# Side-chain replacements in a nanobody directed at TsaE

The target was the tRNA threonylcarbamoyladenosine biosynthesis protein TsaE from Coprothermobacter.

Target sequence: MIKACTPEETVEAGSTFATNLKKGDLVLLFGVLGAGKTTFIRGVARHLAPGAKVSSPSFNLLKIYNMPDGGHLYHLDFYRVSSIKELWDIRLEEFLEDGLVVVEWPGRFPDLLSLSHWKVIFKVLEDDCRCITFTKYS

Starting nanobody (VHH), numbered sequentially along the chain: QVQLQESGGGLVQAGGSLRLSCAASGNLSSFIALGWYRQAPGKEREFVAGIWGGETDYADSVKGRFTISRDNAKNTVYLQMNSLKPEDTAVYYCAAKERRTFTNYWGQGTQVTVSS

Computed backbone of the complex, before any changes:
């Protein structure tokens, strides 16, 4: 559990967390809009994919960042998924074979919880700080 | 592992109707999305119609003429095609997306030919 009270502290939390990740890991991020999920992913990318320009993929569902070892960091955002056409390019099993997957708004597809994953929960506290909790499910 | 089998294609005159069927080897409940795509000669495969979360979606070119439906008891997806036009001529593919891994499954395709 980490308390982060600035965007930079959220980025640092993401970078520290990323030291626990390896190829094939799935990370599911839960929290309200504006809770710091994309900022945390910027920290993950700072560690795993230096030089990546991380932003929410939202309308496009997916952004892919190159890692130095030749693998990829797949950044999915299910917030605005509205059509079957958008879903068809998402092939999660293939992404996990190629690298790591981080997902914003996984609650749209609750069957994802049946896979091995890291569950990361963001709670906005009364002082505008964030409480970030991490649980590994096998 | 999952198999999709289309049927119901054929030759029809413009203005006519056809119903395509897609039988799945497993329960339709294992899929987050079900749909139909088509590929005309010399063109890329394009979306026609789909079902996701109880909602239906259609390509603009077929709205009001085509209807997608499903029968869970028969593990079958249908495409009712009315007011057919020569430009609807294509191979029609059944498609399904597995709900846990997002794996895509495709049928082998069925030819629909609309004569003028």
């Amino acid at each position: 559990m980490i308390k982060a009270c600035t965007p930079e502290e959220t980025v640092e939390a993401g970078s520290t967390f990323a030291t626990n990740l390896k190829k094939g890991d799935l990370v599911l991020l839960f929290g309200v809009l504006g809770a710091g999920k994309t900022t945390f992913i910027r920290g993950v990318a700072r560690h795993l994919a230096p030089g990546a320009k991380v932003s929410s993929p939202s309308f496009n569902l997916l952004k892919i960042y190159n890692m130095p070892d030749g693998g990829h960091l797949y950044h999915l955002d299910f917030y605005r998924v509205s059509s079957i056409k958008e879903l068809w390019d998402i092939r999660l099993e293939e992404f996990l074979e190629d690298g790591l997957v981080v997902v914003e708004w996984p609650g749209r597809f609750p069957d994802l919880l049946s896979l091995s994953h890291w569950k990361v929960i963001f709670k906005v506290l009364e002082d505008d700080c964030r409480c970030i909790t991490f649980t590994k499910y096998s | 592992q999952v198999q999709l089998q289309e049927s119901g294609g054929g030759l029809v005159q413009a203005g006519g109707s056809l119903r395509l069927s897609c039988a799945a080897s497993g329960n339709l409940s294992s899929f987050i999305a079900l749909g139909w795509y088509r590929q005309a000669p010399g063109k890329e495969r394009e979306f026609v119609a789909g079902i996701w979360g109880g909602e239906t979606d259609y390509a603009d070119s077929v709205k009001g003429r085509f209807t997608i439906s499903r029968d869970n008891a028969k593990n079958t997806v249908y495409l009712q095609m009315n007011s057919l036009k020569p430009e609807d001529t294509a191979v029609y593919y059944c498609a399904a997306k597995e709900r846990r891994t997002f794996t895509n499954y495709w049928g082998q395709g069925t030819q629909v030919t609309v004569s003028s």

All structures and outcomes here were computed rather than measured, and real binding may differ.

## Ile51Met, Trp52Tyr and Asn104Ser

The variant combining Ile51Met and Trp52Tyr in CDR2 with Asn104Ser in CDR3 was predicted to bind far worse than the starting design and was discarded. Binder Trp52 had covered target Val81, Ser82, Ser83, Ile84, Leu87 and Phe109, whereas tyrosine missed Ser83 and Ile84. Ser104 still touched target Trp88 but lacked the asparagine's hydrogen bond to its backbone. Position 51 only grazed target Ile84 with either side chain. The loss could not be assigned to one replacement.

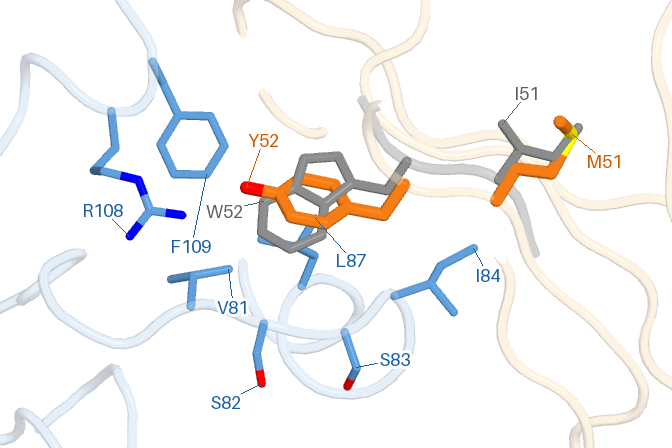
Trp52Tyr and Ile51Met near target Val81 to Ile84, Leu87 and Phe109, with old side chains in gray, new ones in orange and target residues in blue. In every panel, a dashed line is a polar contact in that particular model; the text goes by what most predictions agree on, which may be fewer bonds.

## Ile51Leu

Ile51Leu in CDR2 was predicted to be neutral, and the starting design was retained. Both isomers made only marginal contact with target Ile84, which suggested that branching mattered little here.

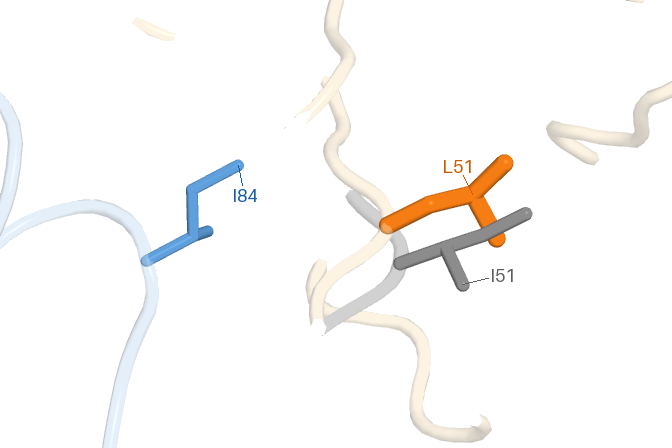
Ile51Leu beside target Ile84.

## Asp57Leu

Replacing CDR2 Asp57 with leucine was predicted to diminish binding, so the change was dropped. The aspartate had brushed target Ser83 and Ile84, and the leucine brushed Ser83 and Lys85. Such faint contacts explained little, although a nonpolar side chain may have been a poor match for the polar groups nearby.

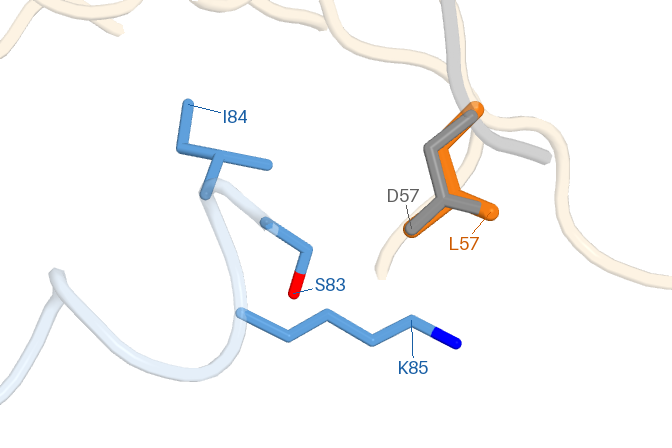
Asp57Leu with target Ser83, Ile84 and Lys85.

## Ile32Leu, Arg99Trp and Thr101Leu

Ile32Leu in CDR1, together with Arg99Trp and Thr101Leu in CDR3, gave a large predicted loss and was not kept. Binder Arg99 had formed a salt bridge with target Asp111; tryptophan lay against Asp111 and Phe109 but offered no charge. Binder Trp52 also lost contact with Phe109.

Leu32 added target Leu87 to its contact with Phe109. Leu101 kept the main-chain hydrogen bond to target Leu92, added one to Glu93, and rested against Glu93 and Leu115. The broken salt bridge was a plausible cause of the loss, but was not tested alone.

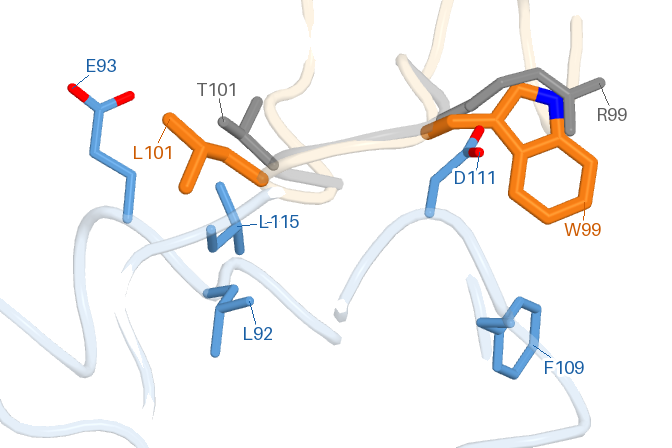
Thr101Leu and Arg99Trp with target Leu92, Glu93, Phe109, Asp111 and Leu115.

## Asp57Glu

Asp57Glu in CDR2 was predicted to boost binding, and this variant became the best design so far. Where aspartate had hardly reached the target, glutamate settled against Ser83 and Ile84 and hydrogen-bonded to the Ile84 backbone. The extra methylene probably brought the carboxylate within range of a backbone amide, an interaction unavailable to the leucine tried earlier.

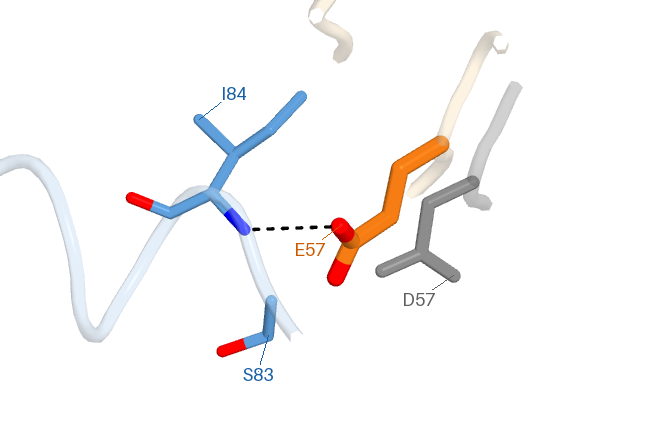
Asp57Glu with target Ser83 and Ile84.

## Ile32Leu

On its own, Ile32Leu in CDR1 was predicted to leave binding about the same and was not adopted. Leucine preserved the hydrophobic contact with target Phe109 and also reached Leu87, without evident benefit.

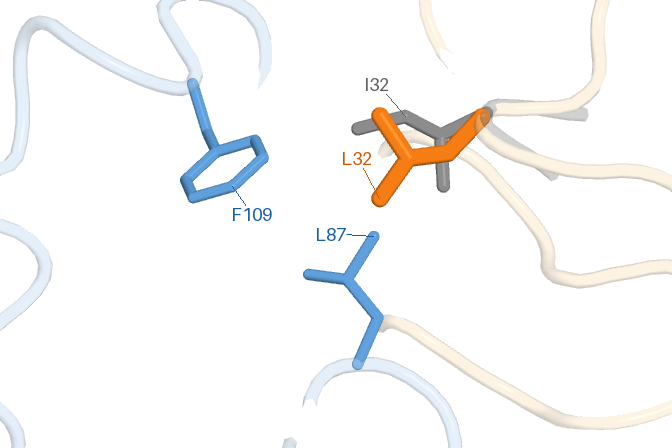
Ile32Leu with target Leu87 and Phe109.

## Glu57Tyr, Lys97Arg and Arg100Ser

The variant carrying Glu57Tyr in CDR2 and Lys97Arg and Arg100Ser in CDR3 was predicted to bind far worse and was set aside. All the replaced residues had made hydrogen bonds to the target: Glu57 to the Ile84 backbone, Lys97 to the Leu87 and Ile90 backbone, and Arg100 to Ser114. The variant could not be placed reliably on the target, so its new contacts were unknown.

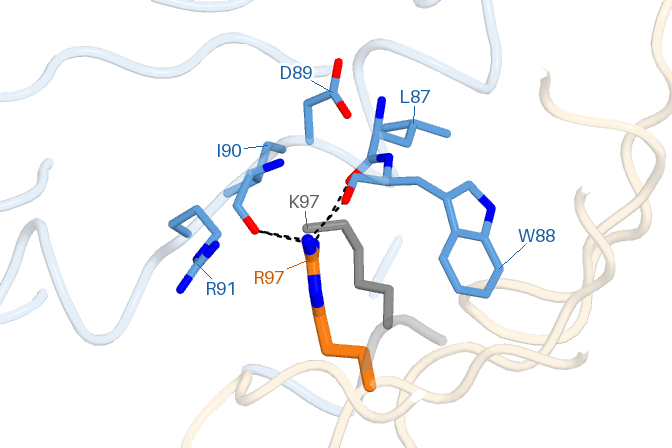
Lys97Arg with target Leu87, Trp88, Asp89, Ile90 and Arg91.

## Lys97Arg and Asn104Glu

Pairing Lys97Arg with Asn104Glu in CDR3 was predicted to be strongly deleterious, and neither was retained. The binding geometry was again uncertain. In the best design so far, binder Lys97 and Asn104 both lay against target Trp88 and hydrogen-bonded to the backbone at or near it. Backbone carbonyls need a well-placed donor, so the bulkier arginine or the glutamate, which cannot normally donate, may have fitted poorly.

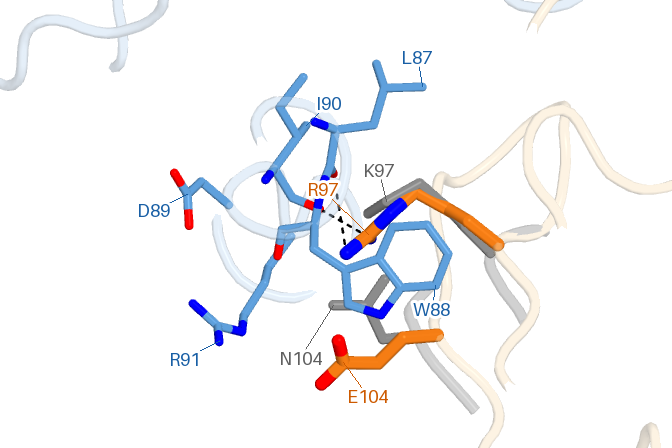
Lys97Arg and Asn104Glu with target Leu87 to Arg91.

## Ile32Leu, Ala96Phe and Lys97Arg

A large predicted loss followed Ile32Leu in CDR1 with Ala96Phe and Lys97Arg in CDR3, and the variant was dropped. Binder Ala96 had skimmed target Trp88, whereas phenylalanine found no lasting contact. Arg97 kept the lysine's backbone hydrogen bonds and added one to Trp88, while Leu32 stayed against target Phe109. Binder Ala33 and Glu57 also gained contacts with target Ile84 and Ser83, respectively.

These contacts did not explain the result. Because Ile32Leu alone had been neutral, suspicion fell on the larger side chains at 96 and 97.

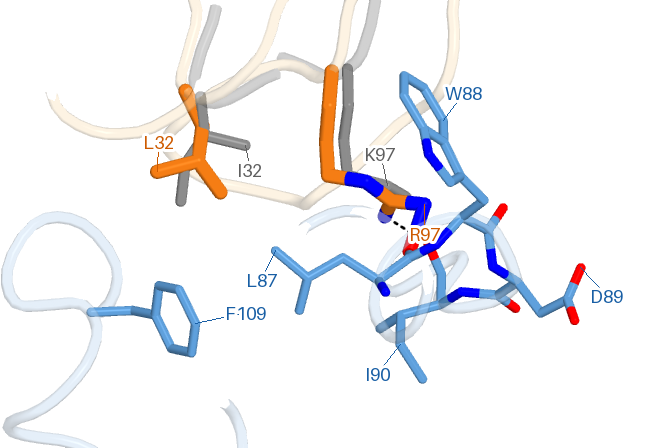
Lys97Arg and Ile32Leu with target Leu87 to Ile90 and Phe109.

## Gly50Ser

Gly50Ser in CDR2 was predicted to bind worse, and glycine was kept. Serine made fuller contact with target Ile84 than glycine had, and binder Glu57 gained a hydrogen bond to target Ser83. The loss was therefore not evident from the contacts, although the new hydroxyl may have been partly buried without a partner on the target.

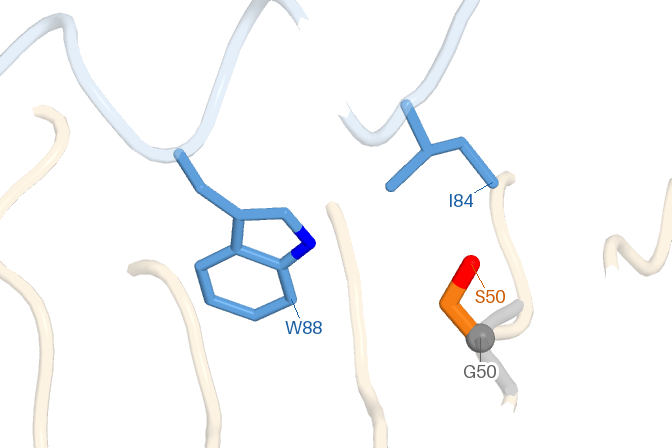
Gly50Ser with target Ile84 and Trp88.

## Ile51Ser, Trp52Leu and Gly54Ser

The CDR2 replacements Ile51Ser, Trp52Leu and Gly54Ser gave a predicted gain and were carried forward together. Leu52 touched only target Ile84 and Leu87, giving up much of the tryptophan's footprint. Ser51 remained marginal to Ile84, and position 54 had no persistent target contact before or after. Binder Phe47 lost contact with target Ile84, while binder Glu57 gained a hydrogen bond to the target Lys85 backbone.

The loop may have settled in a way that suited Glu57, but no replacement could be credited individually. A large aromatic residue at 52 was evidently not essential.

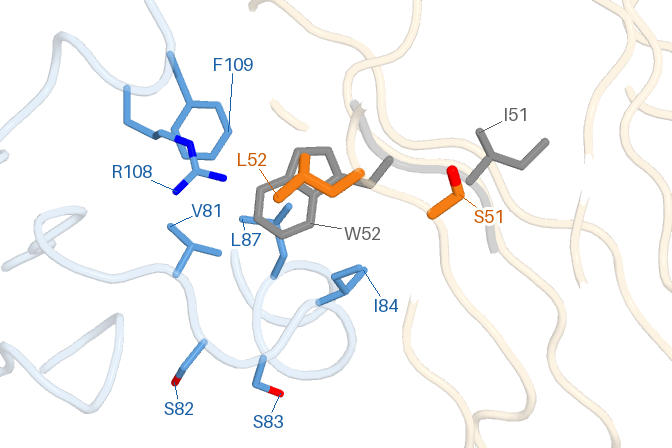
Trp52Leu and Ile51Ser near target Val81 to Ile84, Leu87 and Phe109.

## Glu57Phe and Arg100Tyr

Glu57Phe in CDR2 with Arg100Tyr in CDR3 was predicted to diminish binding sharply, leaving the best design so far unchanged. Phe57 scarcely met target Ile84 and could not replace the glutamate's hydrogen bonds to the Ile84 and Lys85 backbone. Tyr100 lay against target Asp111, Ser114 and Leu115 but lacked the arginine's hydrogen bond to Ser114. Other contacts shifted too, with binder Tyr37 leaving target Trp88 and binder Leu52 moving from Ile84 to Phe109. Aromatic bulk apparently did not compensate for the lost polar interactions.

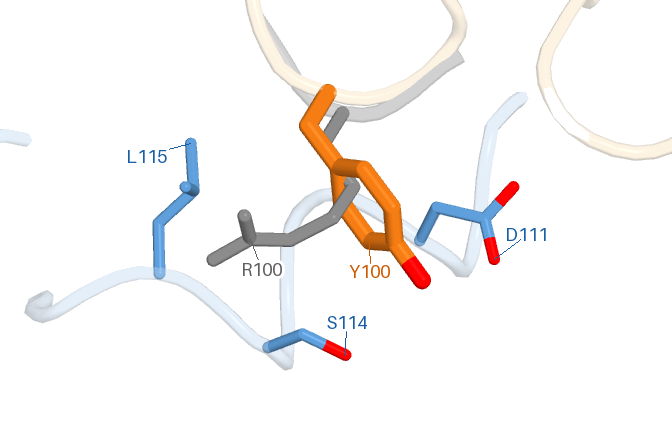
Arg100Tyr with target Asp111, Ser114 and Leu115.

## Ile32Leu with the revised CDR2

Ile32Leu, now made alongside Ser51, Leu52 and Ser54, was again predicted to be neutral, and isoleucine stayed. Either side chain contacted target Phe109, which seemed to accept both shapes.

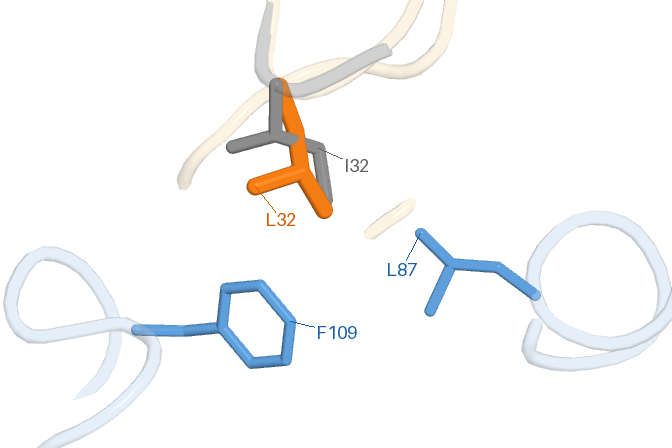
Ile32Leu near target Leu87 and Phe109.

## Gly50Asp and Thr101Leu

Gly50Asp in CDR2 with Thr101Leu in CDR3 was predicted to be beneficial, and the pair entered the best design so far. Unlike glycine, Asp50 nestled against target Ile84 and Trp88 and hydrogen-bonded to Trp88 and the Lys85 backbone. Its carboxylate thus found partners that the earlier serine had not.

Leu101 kept the main-chain hydrogen bonds to target Leu92 and Glu93 and added side-chain contact with Glu93 and Leu115, plausibly burying more nonpolar surface. Binder Glu57 gained a hydrogen bond to target Ser83 and contact with Lys85, while binder Phe102 lost target Leu112. Either replacement, or both, could have produced the gain.

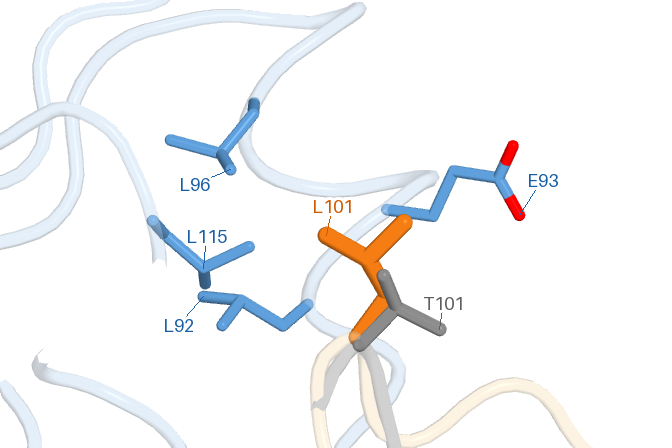
Thr101Leu with target Leu92, Glu93, Leu96 and Leu115.

## Asp50Gly and Glu57Tyr

The CDR2 variant with Asp50Gly and Glu57Tyr was predicted to bind worse and was not pursued. Gly50 only brushed target Ile84, and Tyr57 lay against it without hydrogen bonding. The carboxylates' bonds to target Ser83, Trp88 and the Ile84 and Lys85 backbone all disappeared. Binder Leu52 also lost Ile84, and new hydrophobic contacts from binder Phe47 and Phe102 apparently did not make up the difference.

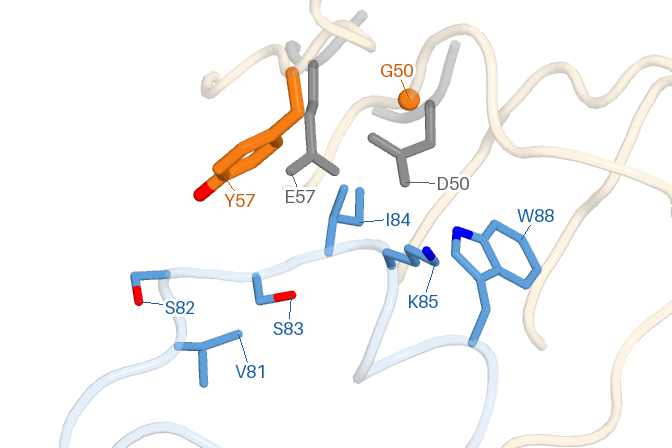
Glu57Tyr and Asp50Gly with target Val81 to Lys85 and Trp88.

## Ile32Leu, Ala96Gly and Arg99Ala

Ile32Leu in CDR1 with Ala96Gly and Arg99Ala in CDR3 was predicted to be strongly deleterious and was discarded. Ala99 still touched target Asp111 but could not form the salt bridge. Leu32 remained against target Phe109, and Gly96, like alanine, only skimmed Trp88. Binder Ala33 and Asp50 both lost contact with Trp88, including the Asp50 hydrogen bond, although binder Ala33 and Phe102 gained contacts elsewhere. The missing charge, a more flexible loop with glycine, or both may have been responsible.

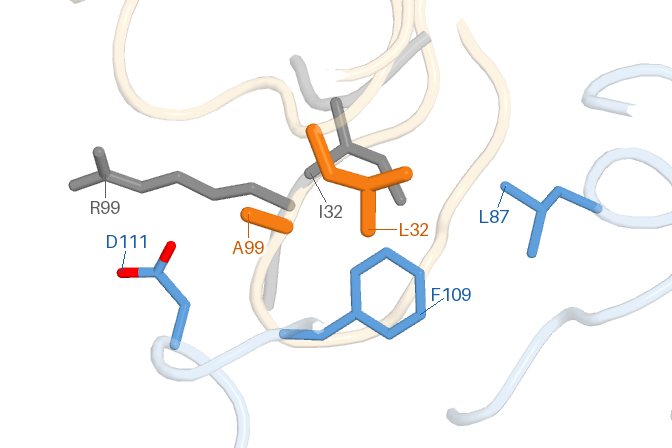
Arg99Ala and Ile32Leu with target Leu87, Phe109 and Asp111.

## Final design and the preferences of the target

The best design overall carried Gly50Asp, Ile51Ser, Trp52Leu, Gly54Ser, Asp57Glu and Thr101Leu. It was predicted to bind far better than the starting design, with a confidently modelled interface.

Final sequence: QVQLQESGGGLVQAGGSLRLSCAASGNLSSFIALGWYRQAPGKEREFVADSLGSETEYADSVKGRFTISRDNAKNTVYLQMNSLKPEDTAVYYCAAKERRLFTNYWGQGTQVTVSS

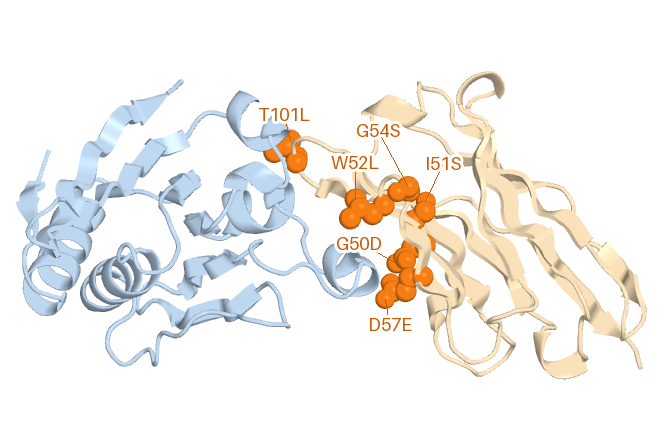
The final complex, with the target in pale blue, the binder in pale orange and side chains that differ from the start as orange spheres.

The predictions favored carboxylates in CDR2 that could reach the target's Ser83 to Lys85 segment and Trp88. Glutamate at binder position 57 had the clearest support, having been tested alone. Aspartate at 50 and leucine at 52 completed this patch, though each was introduced with other replacements.

Target Trp88 was surrounded by the small binder residues Ala33 and Ala95, together with Asp50, Lys97 and Asn104, the last two also bonding to the target backbone. Farther along CDR3, the favored design paired Arg99 with target Asp111 and Arg100 with Ser114, and joined Leu101 to Leu92 and Glu93 through the main chain. Binder Phe102, which was never varied, lay against target Phe78, Ile90 and Phe109. Positions 32 and 51 accepted either isoleucine or leucine.

The predictions argued against serine at 50 and leucine at 57. Aromatic residues at 57, arginine at 97 and replacements at 96, 99, 100 or 104 appeared only in combinations predicted to bind worse, so they warranted caution without being individually implicated. Overall, the predictions favored keeping well-placed hydrogen bonds and the salt bridge over trading them for hydrophobic bulk.